# Recognition of a loop and strand surface on Protein yippee-like

The surface of Protein yippee-like covered by this 64-residue minibinder had two neighbouring parts. One was a strand running into a leucine-rich loop, which offered nonpolar side chains and exposed backbone. The other was a more polar loop containing glutamine and serine. All structures described here were generated by a model, and the effects on binding were computed from those structures, not measured.

Target sequence: MPSCEPGPAPACLPAKTFRSYLPRCHRTYSCVHCRAHLAKHDELISKSFQGSHGRAYLFNSVVNVGCGPAEQRLLLTGLHSVADIFCESCKTTLGWKYEQAFETSQKYKEGKYIIEMSHMVKDNGWD

Starting binder sequence: GLRVVVDKLDEEGNLHFYINGEKIIMSLKEFRKLFEFFRENMSEEELEELIRQAREKGVWIDLN

Backbone model:
């Protein structure tokens, strides 16, 4: 389950709004396409993952993300049940969520989210 | 270059494939190391085709 508390929506009436916002004092990642907030850097578990087109980050929780149907997929690390994830605001593909890992050594991934680096940008809090 | 063709995933969980026409059979665990070599030595287009072929045979070799 995601545990990230979303920030409040802006007080004014912006032309584009999102369901959730992350705290401005945190280092965050946003959707490269629509700039919806996706994840806090503090929720990052690992930078050592790979997706179809390059490096991917494993996060404990994310916001503004929709999930597709879970499907069993045989990975090189064994059988998993995963769901593709997409930006809820602009519907661009982001990565996947590990719903279940059938090998004991892989269970640390369950409930966690992969976002490919090509789909996100650093947003708030980076210096 | 390296021409890799994925043949099948057998009932014992071994991947059958060809490298430049020579047939190779290995476990997915062993293939992980070979795939890292492919990532380093194949063009992006060749790698995408290999990934596509593997998915057709039921294996997501690009996800970990």
């Amino acid at each position: 389950m995601p545990s990230c508390e979303p920030g409040p929506a802006p007080a004014c009436l912006p032309a584009k709004t999102f369901r959730s916002y992350l705290p401005r004092c945190h280092r965050t990642y946003s959707c490269v396409h629509c700039r919806a907030h996706l994840a806090k850097h503090d929720e990052l578990i690992s930078k050592s993952f790979q997706g179809s087109h390059g490096r991917a980050y494993l996060f404990n929780s994310v916001v503004n993300v929709g999930c597709g149907p879970a499907e069993q997929r045989l990975l090189l690390t064994g059988l998993h049940s995963v769901a593709d994830i997409f930006c809820e605001s602009c519907k661009t593909t982001l990565g996947w969520k590990y719903e279940q890992a059938f090998e004991t050594s892989q269970k640390y991934k369950e409930g966690k989210y992969i976002i490919e680096m090509s789909h996100m940008v650093k947003d708030n809090g980076w210096d | 270059g390296l021409r890799v063709v994925v043949d099948k995933l057998d009932e014992e969980g071994n991947l059958h494939f060809y490298i430049n026409g020579e047939k190779i059979i290995m476990s997915l665990k062993e293939f992980r190391k070979l795939f890292e070599f492919f990532r380093e030595n194949m063009s992006e287009e060749e790698l995408e085709e290999l990934i596509r072929q593997a998915r057709e045979k039921g294996v997501w070799i690009d996800l970990n």

In the starting model, Leu28, Phe31, Arg32 and Phe35 of the binder's first helix gathered around target Leu76. The second helix reached target Ser52, and the binder's C-terminal tail, residues 60 to 64, touched both parts of the surface. Each round edited the current lead, meaning the best design up to that point, and was judged against it.

## The tail and the charged helix positions

In round 1, p.Trp60Tyr in the tail gave a far poorer predicted binder. The tryptophan had rested against target Arg73 and Leu75 while its backbone hydrogen-bonded to that of Leu74. The variant could not be placed reliably, so its contacts offered no explanation, and the starting design was kept.

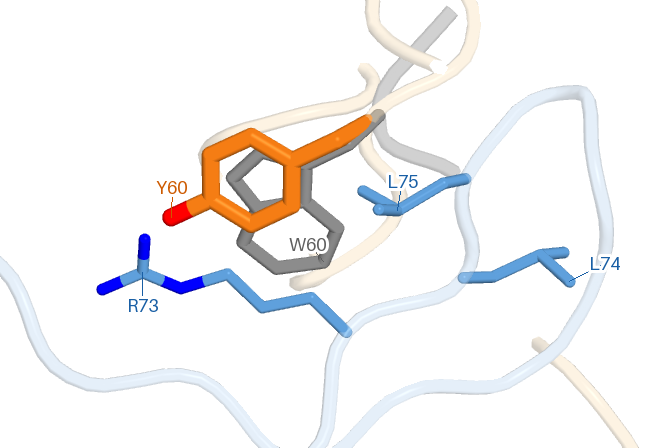
The p.Trp60Tyr edit beside target Arg73, Leu74 and Leu75, with the old side chain gray, the new one orange and target residues blue. Dashes in these pictures mark polar contacts in a single prediction; a bond that most other predictions lack is treated as absent in the text.

Round 2 made p.Arg55Glu in the second helix, and the modelled interface improved. Both side chains hydrogen-bonded to target Ser52, but the binder shifted. Its Arg39 gained a hydrogen bond to target Gln50 and met the target's own Arg55, while a few contacts lapsed, including that of binder Phe35 with target Leu76. An acid may have better suited a target loop bearing an arginine, although the shift obscured the cause. This variant became the current lead.

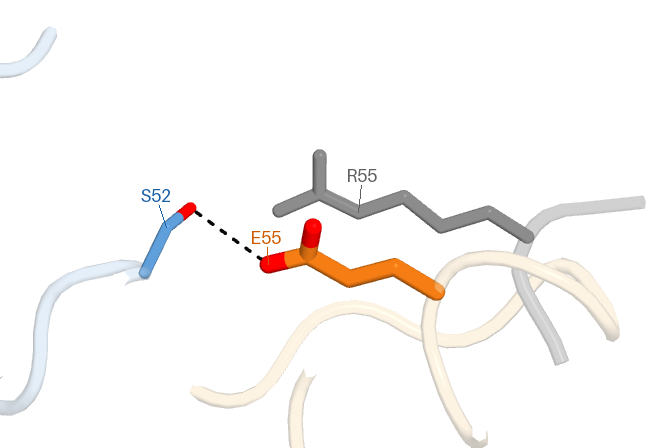
The binder's p.Arg55Glu edit next to target Ser52.

Round 3 combined p.Arg39Lys + p.Glu48Lys, one in each helix, and was predicted to destabilize the complex severely. Binder Arg39 had hydrogen-bonded to target Gln50 and the Phe49 backbone, and binder Glu48 had lain against target His53. No dependable binding arrangement emerged. Lost hydrogen bonds or added positive charge could have been responsible, and both edits were dropped.

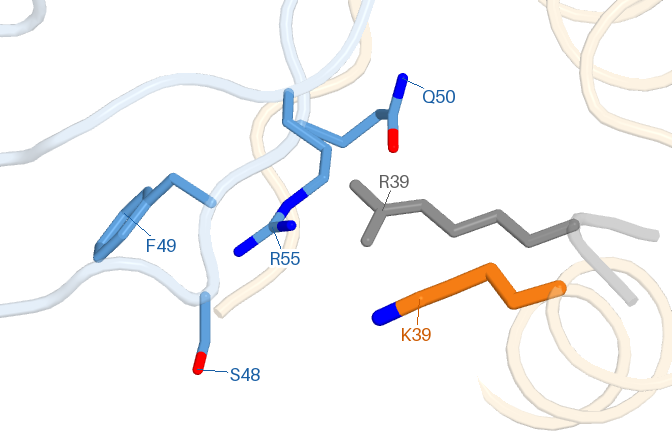
The p.Arg39Lys edit among target Ser48, Phe49, Gln50 and Arg55.

With p.Trp60Tyr + p.Asn64Pro in round 4, predicted binding was much stronger. Binder Tyr60 preserved the tryptophan's packing and its backbone hydrogen bonds to target Leu74 and Leu76. At the tail's tip, proline retained contact with target Phe49, added Ser48 and hydrogen-bonded through its backbone to Gln106, while the backbone of binder Leu63 reached target Lys109. Proline's ring may have stiffened the tail in a useful shape. However, proline was never tested alone, and round 1 had tested tyrosine on a different background, so the gain belonged to the pair. Both joined Glu55 in the current lead.

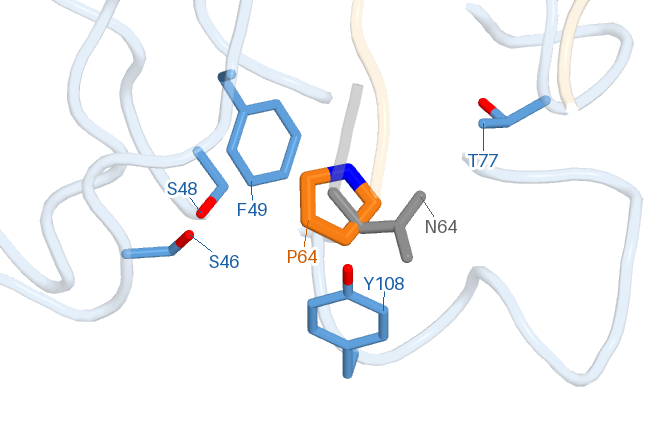
The p.Asn64Pro edit with target Ser46, Ser48, Phe49, Thr77 and Tyr108.

## The middle of the tail and the helices beside it

Round 5, p.Asp62Ile + p.Leu63Met, made the modelled interface deteriorate sharply. Binder Asp62 had formed a salt bridge with target Lys109 and hydrogen bonds with Thr77 and Tyr98, none of which an isoleucine side chain could supply. The tail also rearranged, passing its backbone bond with target Gln50 from position 62 to 63. New packing against target Trp96 apparently did not compensate, and the pair was discarded.

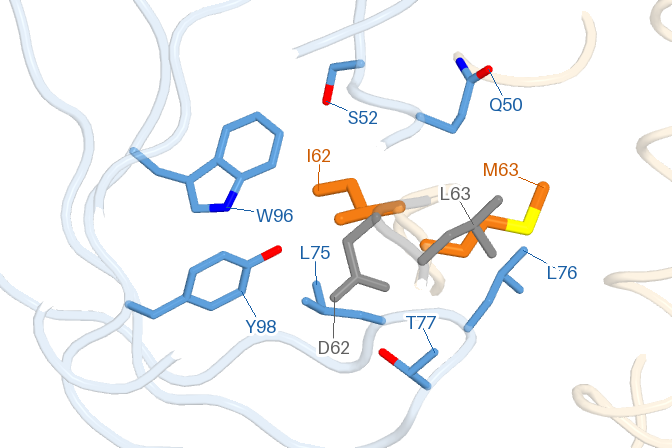
The p.Asp62Ile + p.Leu63Met edits amid target residues including Gln50, Leu76, Thr77, Trp96 and Tyr98.

In round 6, p.Phe35Ser + p.Asp62His was predicted to be highly damaging. Serine removed the first-helix ring that had leaned on target Gln50, and histidine removed the negative charge facing target Lys109. The model found no convincing placement, leaving the two effects unresolved and the current lead unchanged.

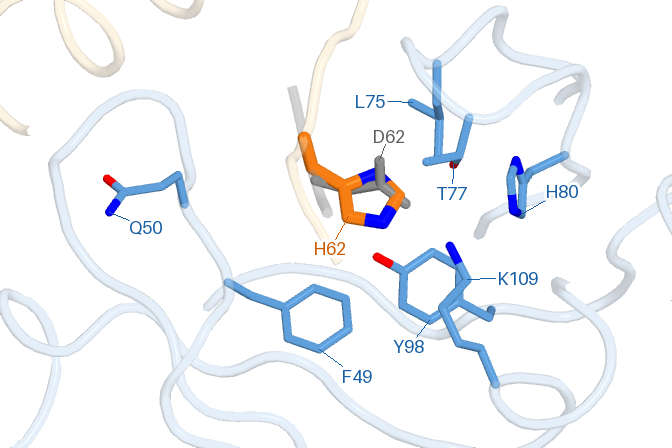
The p.Asp62His edit near target residues including Thr77, His80, Tyr98 and Lys109.

Round 7 introduced p.Ile61Trp, a poorer predicted binder that was not retained. Either tail residue touched target Gln50 and Leu76, and binder Val59 now also reached that leucine. The indole found no new partner, suggesting bulk without a better fit.

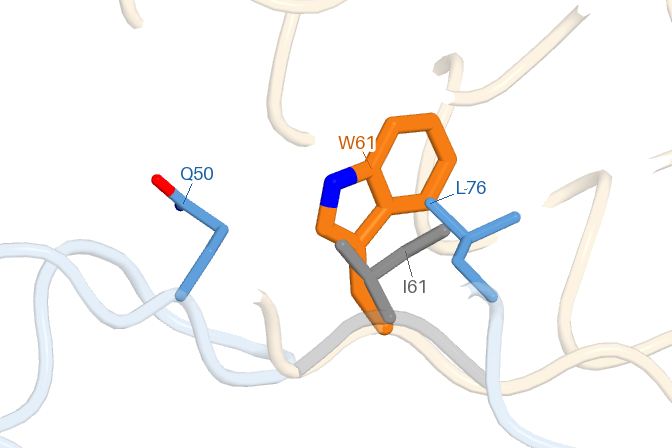
The p.Ile61Trp edit with target Gln50 and Leu76.

Predicted binding was far weaker after p.Phe35Ser + p.Tyr60Ile in round 8. The pair removed two aromatic rings, one from target Gln50 and the other from target Arg73 and Leu75. Losing these broad packing surfaces plausibly mattered, but the variant had no trustworthy pose and neither edit was isolated. It was set aside.

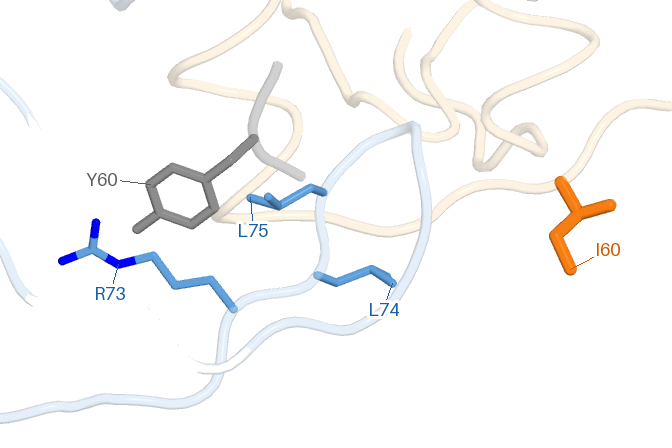
The p.Tyr60Ile edit, laid onto the earlier design's pose, beside target Arg73, Leu74 and Leu75.

Round 9 tested p.Asp62Leu alone, which was predicted to destabilize the complex greatly. Leucine resembles aspartate in branching but lacks its charge and side-chain hydrogen bonding. Although the variant could not be positioned with confidence, the result suggested that the polar links to target Thr77, Tyr98 and Lys109 mattered more than filling the space. Aspartate stayed.

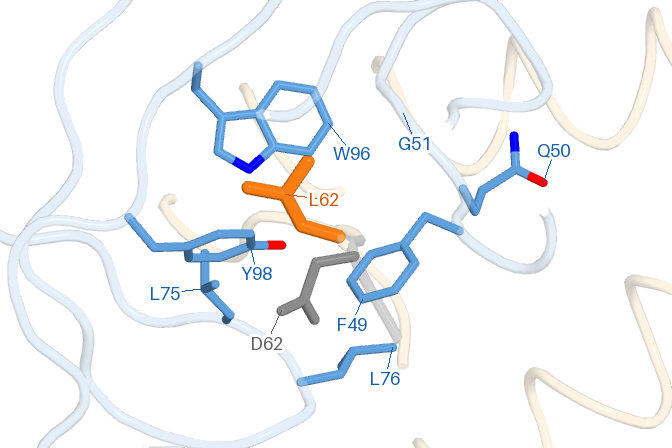
The p.Asp62Leu edit among target residues including Phe49, Leu75, Trp96 and Tyr98.

Round 10 paired p.Leu47Ser + p.Tyr60Phe and yielded a much poorer predicted binder. In the second helix, serine gave up a glancing contact with target Gln50. In the tail, phenylalanine kept the backbone hydrogen bonds but no longer lay against target Arg73 and Leu75. The missing hydroxyl might have altered the ring's seating, or serine might have unsettled the helix. Neither was adopted.

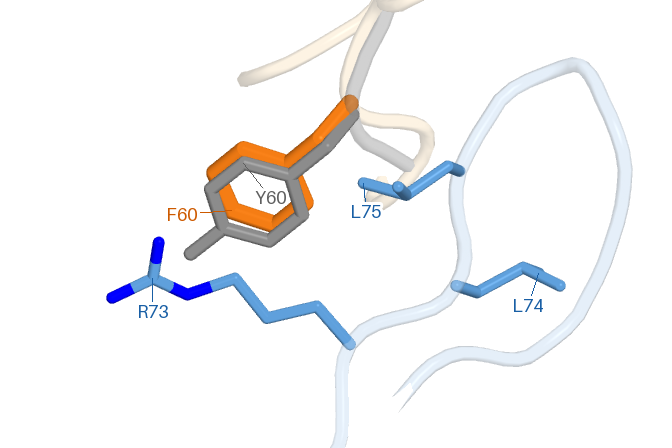
The p.Tyr60Phe edit alongside target Arg73, Leu74 and Leu75.

The modelled interface deteriorated greatly with p.Ile61Tyr in round 11. Tyrosine still met target Gln50 and Leu76, but neighbouring binder Tyr60 lost its packing against target Leu75. Together with round 7, this suggested that large aromatic rings fitted position 61 less well than the compact isoleucine, which was kept.

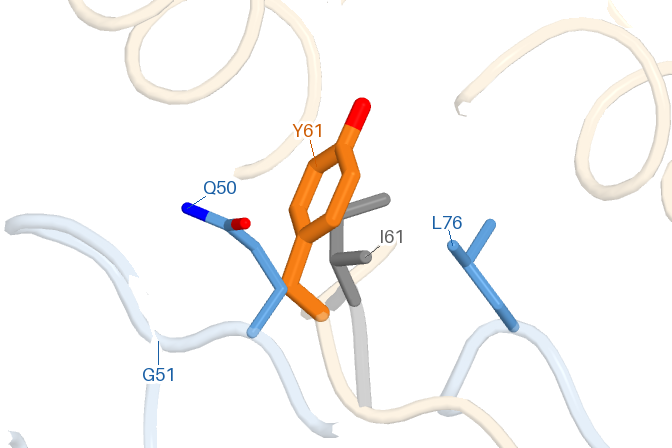
The p.Ile61Tyr edit with target Gln50, Gly51 and Leu76.

## Around the rim of the interface

In round 12, p.Glu55Ser made predicted binding much weaker. Serine still hydrogen-bonded to target Ser52, so the contacts did not explain the loss. Glutamate remained, and its advantage over both arginine and serine was consistent with a role for negative charge.

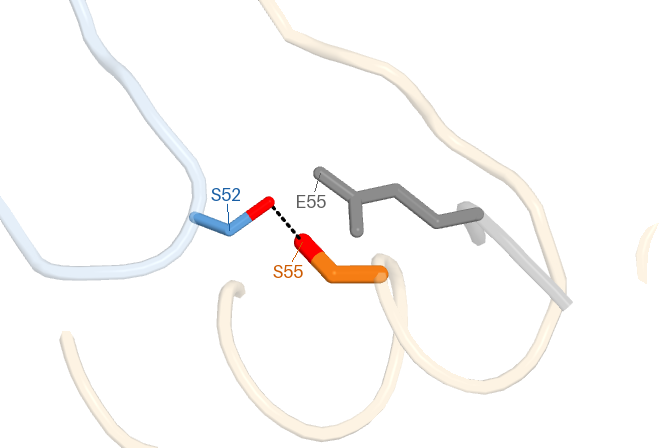
The p.Glu55Ser edit next to target Ser52.

Round 13 placed p.Gly13Ile in the binder's second strand and was predicted to be advantageous. Glycine had made no lasting target contact, whereas isoleucine grazed target Leu74. It may have extended the nonpolar cover of the leucine patch, though so light a touch was an incomplete explanation. The edit entered the current lead.

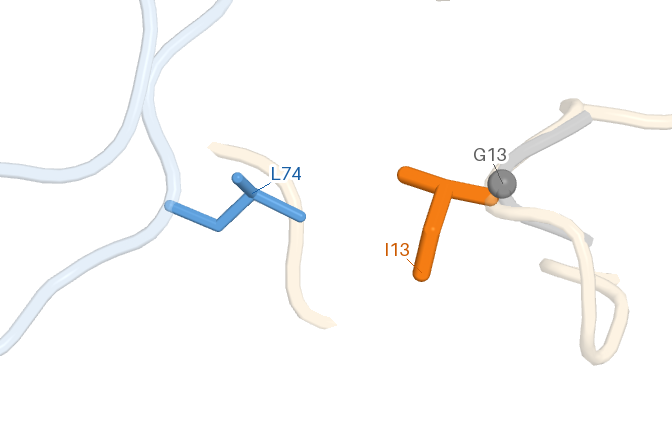
The p.Gly13Ile edit near target Leu74.

Round 14 applied p.Arg39Lys by itself and produced a far poorer predicted binder. The arginine had hydrogen-bonded to target Gln50 and lain against target Arg55 despite their like charges, whereas lysine only brushed Gln50. Binder Glu48 and Tyr60 also lost contact with target His53 and Leu75, respectively. Arginine was retained, its flat guanidinium group apparently supplying something that charge alone could not.

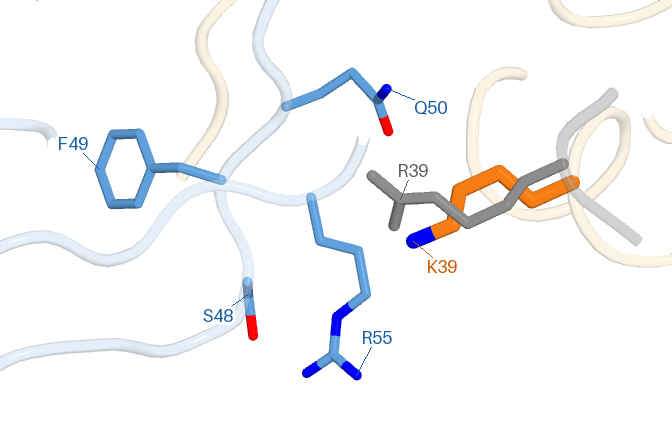
The p.Arg39Lys edit facing target Ser48, Phe49, Gln50 and Arg55.

At the tail's tip, p.Pro64Leu in round 15 was predicted to be severely damaging. Leucine kept contact with target Ser48 but lost Phe49 and the hydrogen bond to Gln106, and the bond from binder Leu63 to target Lys109 also disappeared. This supported the inference that proline organized the end of the tail, and it stayed in place.

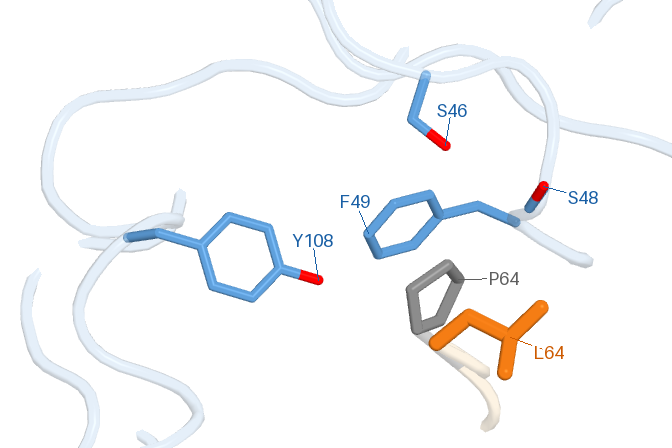
The p.Pro64Leu edit with target Ser46, Ser48, Phe49 and Tyr108.

Round 16, p.Glu36Asp in the first helix, left predicted binding essentially unchanged. The shorter acid lost only a marginal contact with target Arg55, which probably contributed little. The edit was not carried forward.

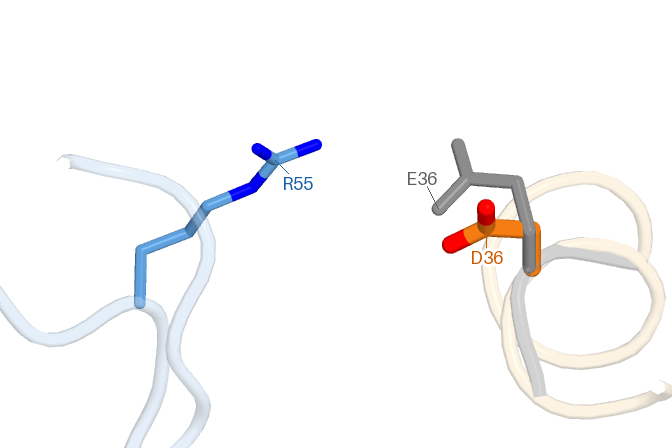
The p.Glu36Asp edit near target Arg55.

With p.Glu48Arg in round 17, the modelled interface deteriorated sharply. This second-helix position lost its contact with target His53. Despite some gains elsewhere, the tail also lost contacts with target Phe49, Leu75 and Gln106. Positive charge may have been unwelcome here, a reading compatible with the lysine in round 3. Glutamate was kept.

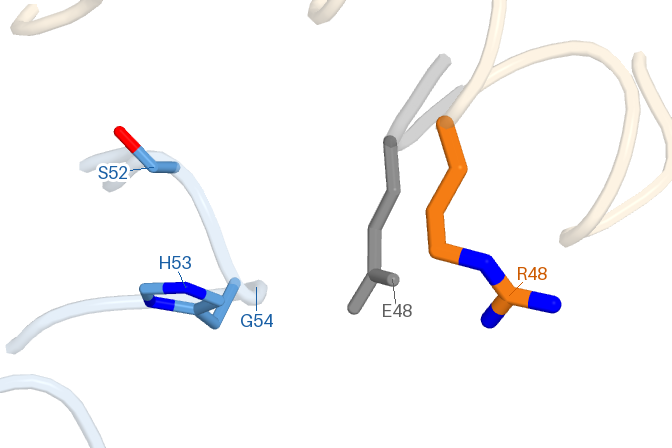
The p.Glu48Arg edit beside target Ser52, His53 and Gly54.

In round 18, p.Leu47Met was predicted to be tolerated, with no real gain or loss. Methionine gave up the faint contact with target Gln50, suggesting that it was dispensable. The current lead stood.

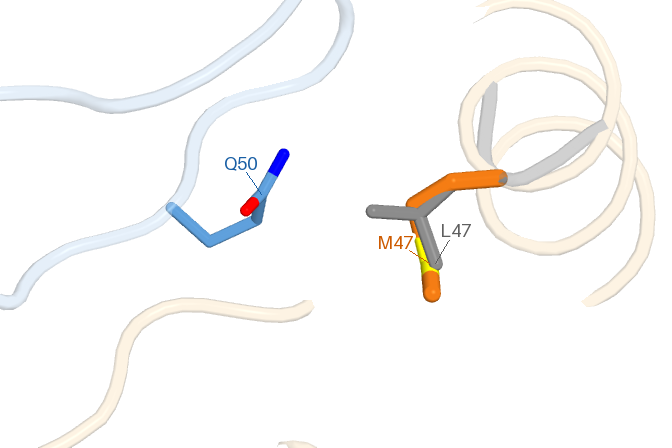
The p.Leu47Met edit near target Gln50.

## The assembled interface

The best design overall came from round 13 and carried p.Gly13Ile + p.Arg55Glu + p.Trp60Tyr + p.Asn64Pro. It was a far better predicted binder than the starting design, and its interface was modelled with confidence.

Final binder sequence: GLRVVVDKLDEEINLHFYINGEKIIMSLKEFRKLFEFFRENMSEEELEELIRQAEEKGVYIDLP

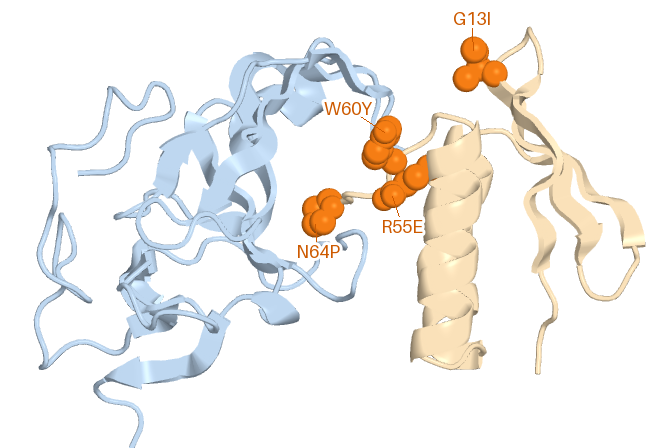
The whole final complex, with the target pale blue, the binder pale orange and side chains that differ from the start shown as orange spheres.

The predictions favoured a binder whose tail made backbone hydrogen bonds to both parts of the target surface. Within that tail they preferred tyrosine at 60 against target Arg73 and Leu75, compact isoleucine at 61, aspartate at 62 facing target Thr77, Tyr98 and Lys109, and proline at 64. The tyrosine depended on context, being favoured only in designs that also carried Glu55 and Pro64.

Around the tail, they favoured arginine at binder position 39, glutamates at 48 and 55, and isoleucine over glycine at 13. Binder Leu28, Phe31 and Arg32 covered target Leu76 but were never varied, and binder Phe35 was changed only in pairs. Positions 36 and 47 accepted conservative replacements. The changes to avoid, on these predictions, were losing the acid at 62, putting a large ring at 61, exchanging Pro64 for leucine or Arg39 for lysine, and removing or reversing the negative charges that faced the target's polar loop.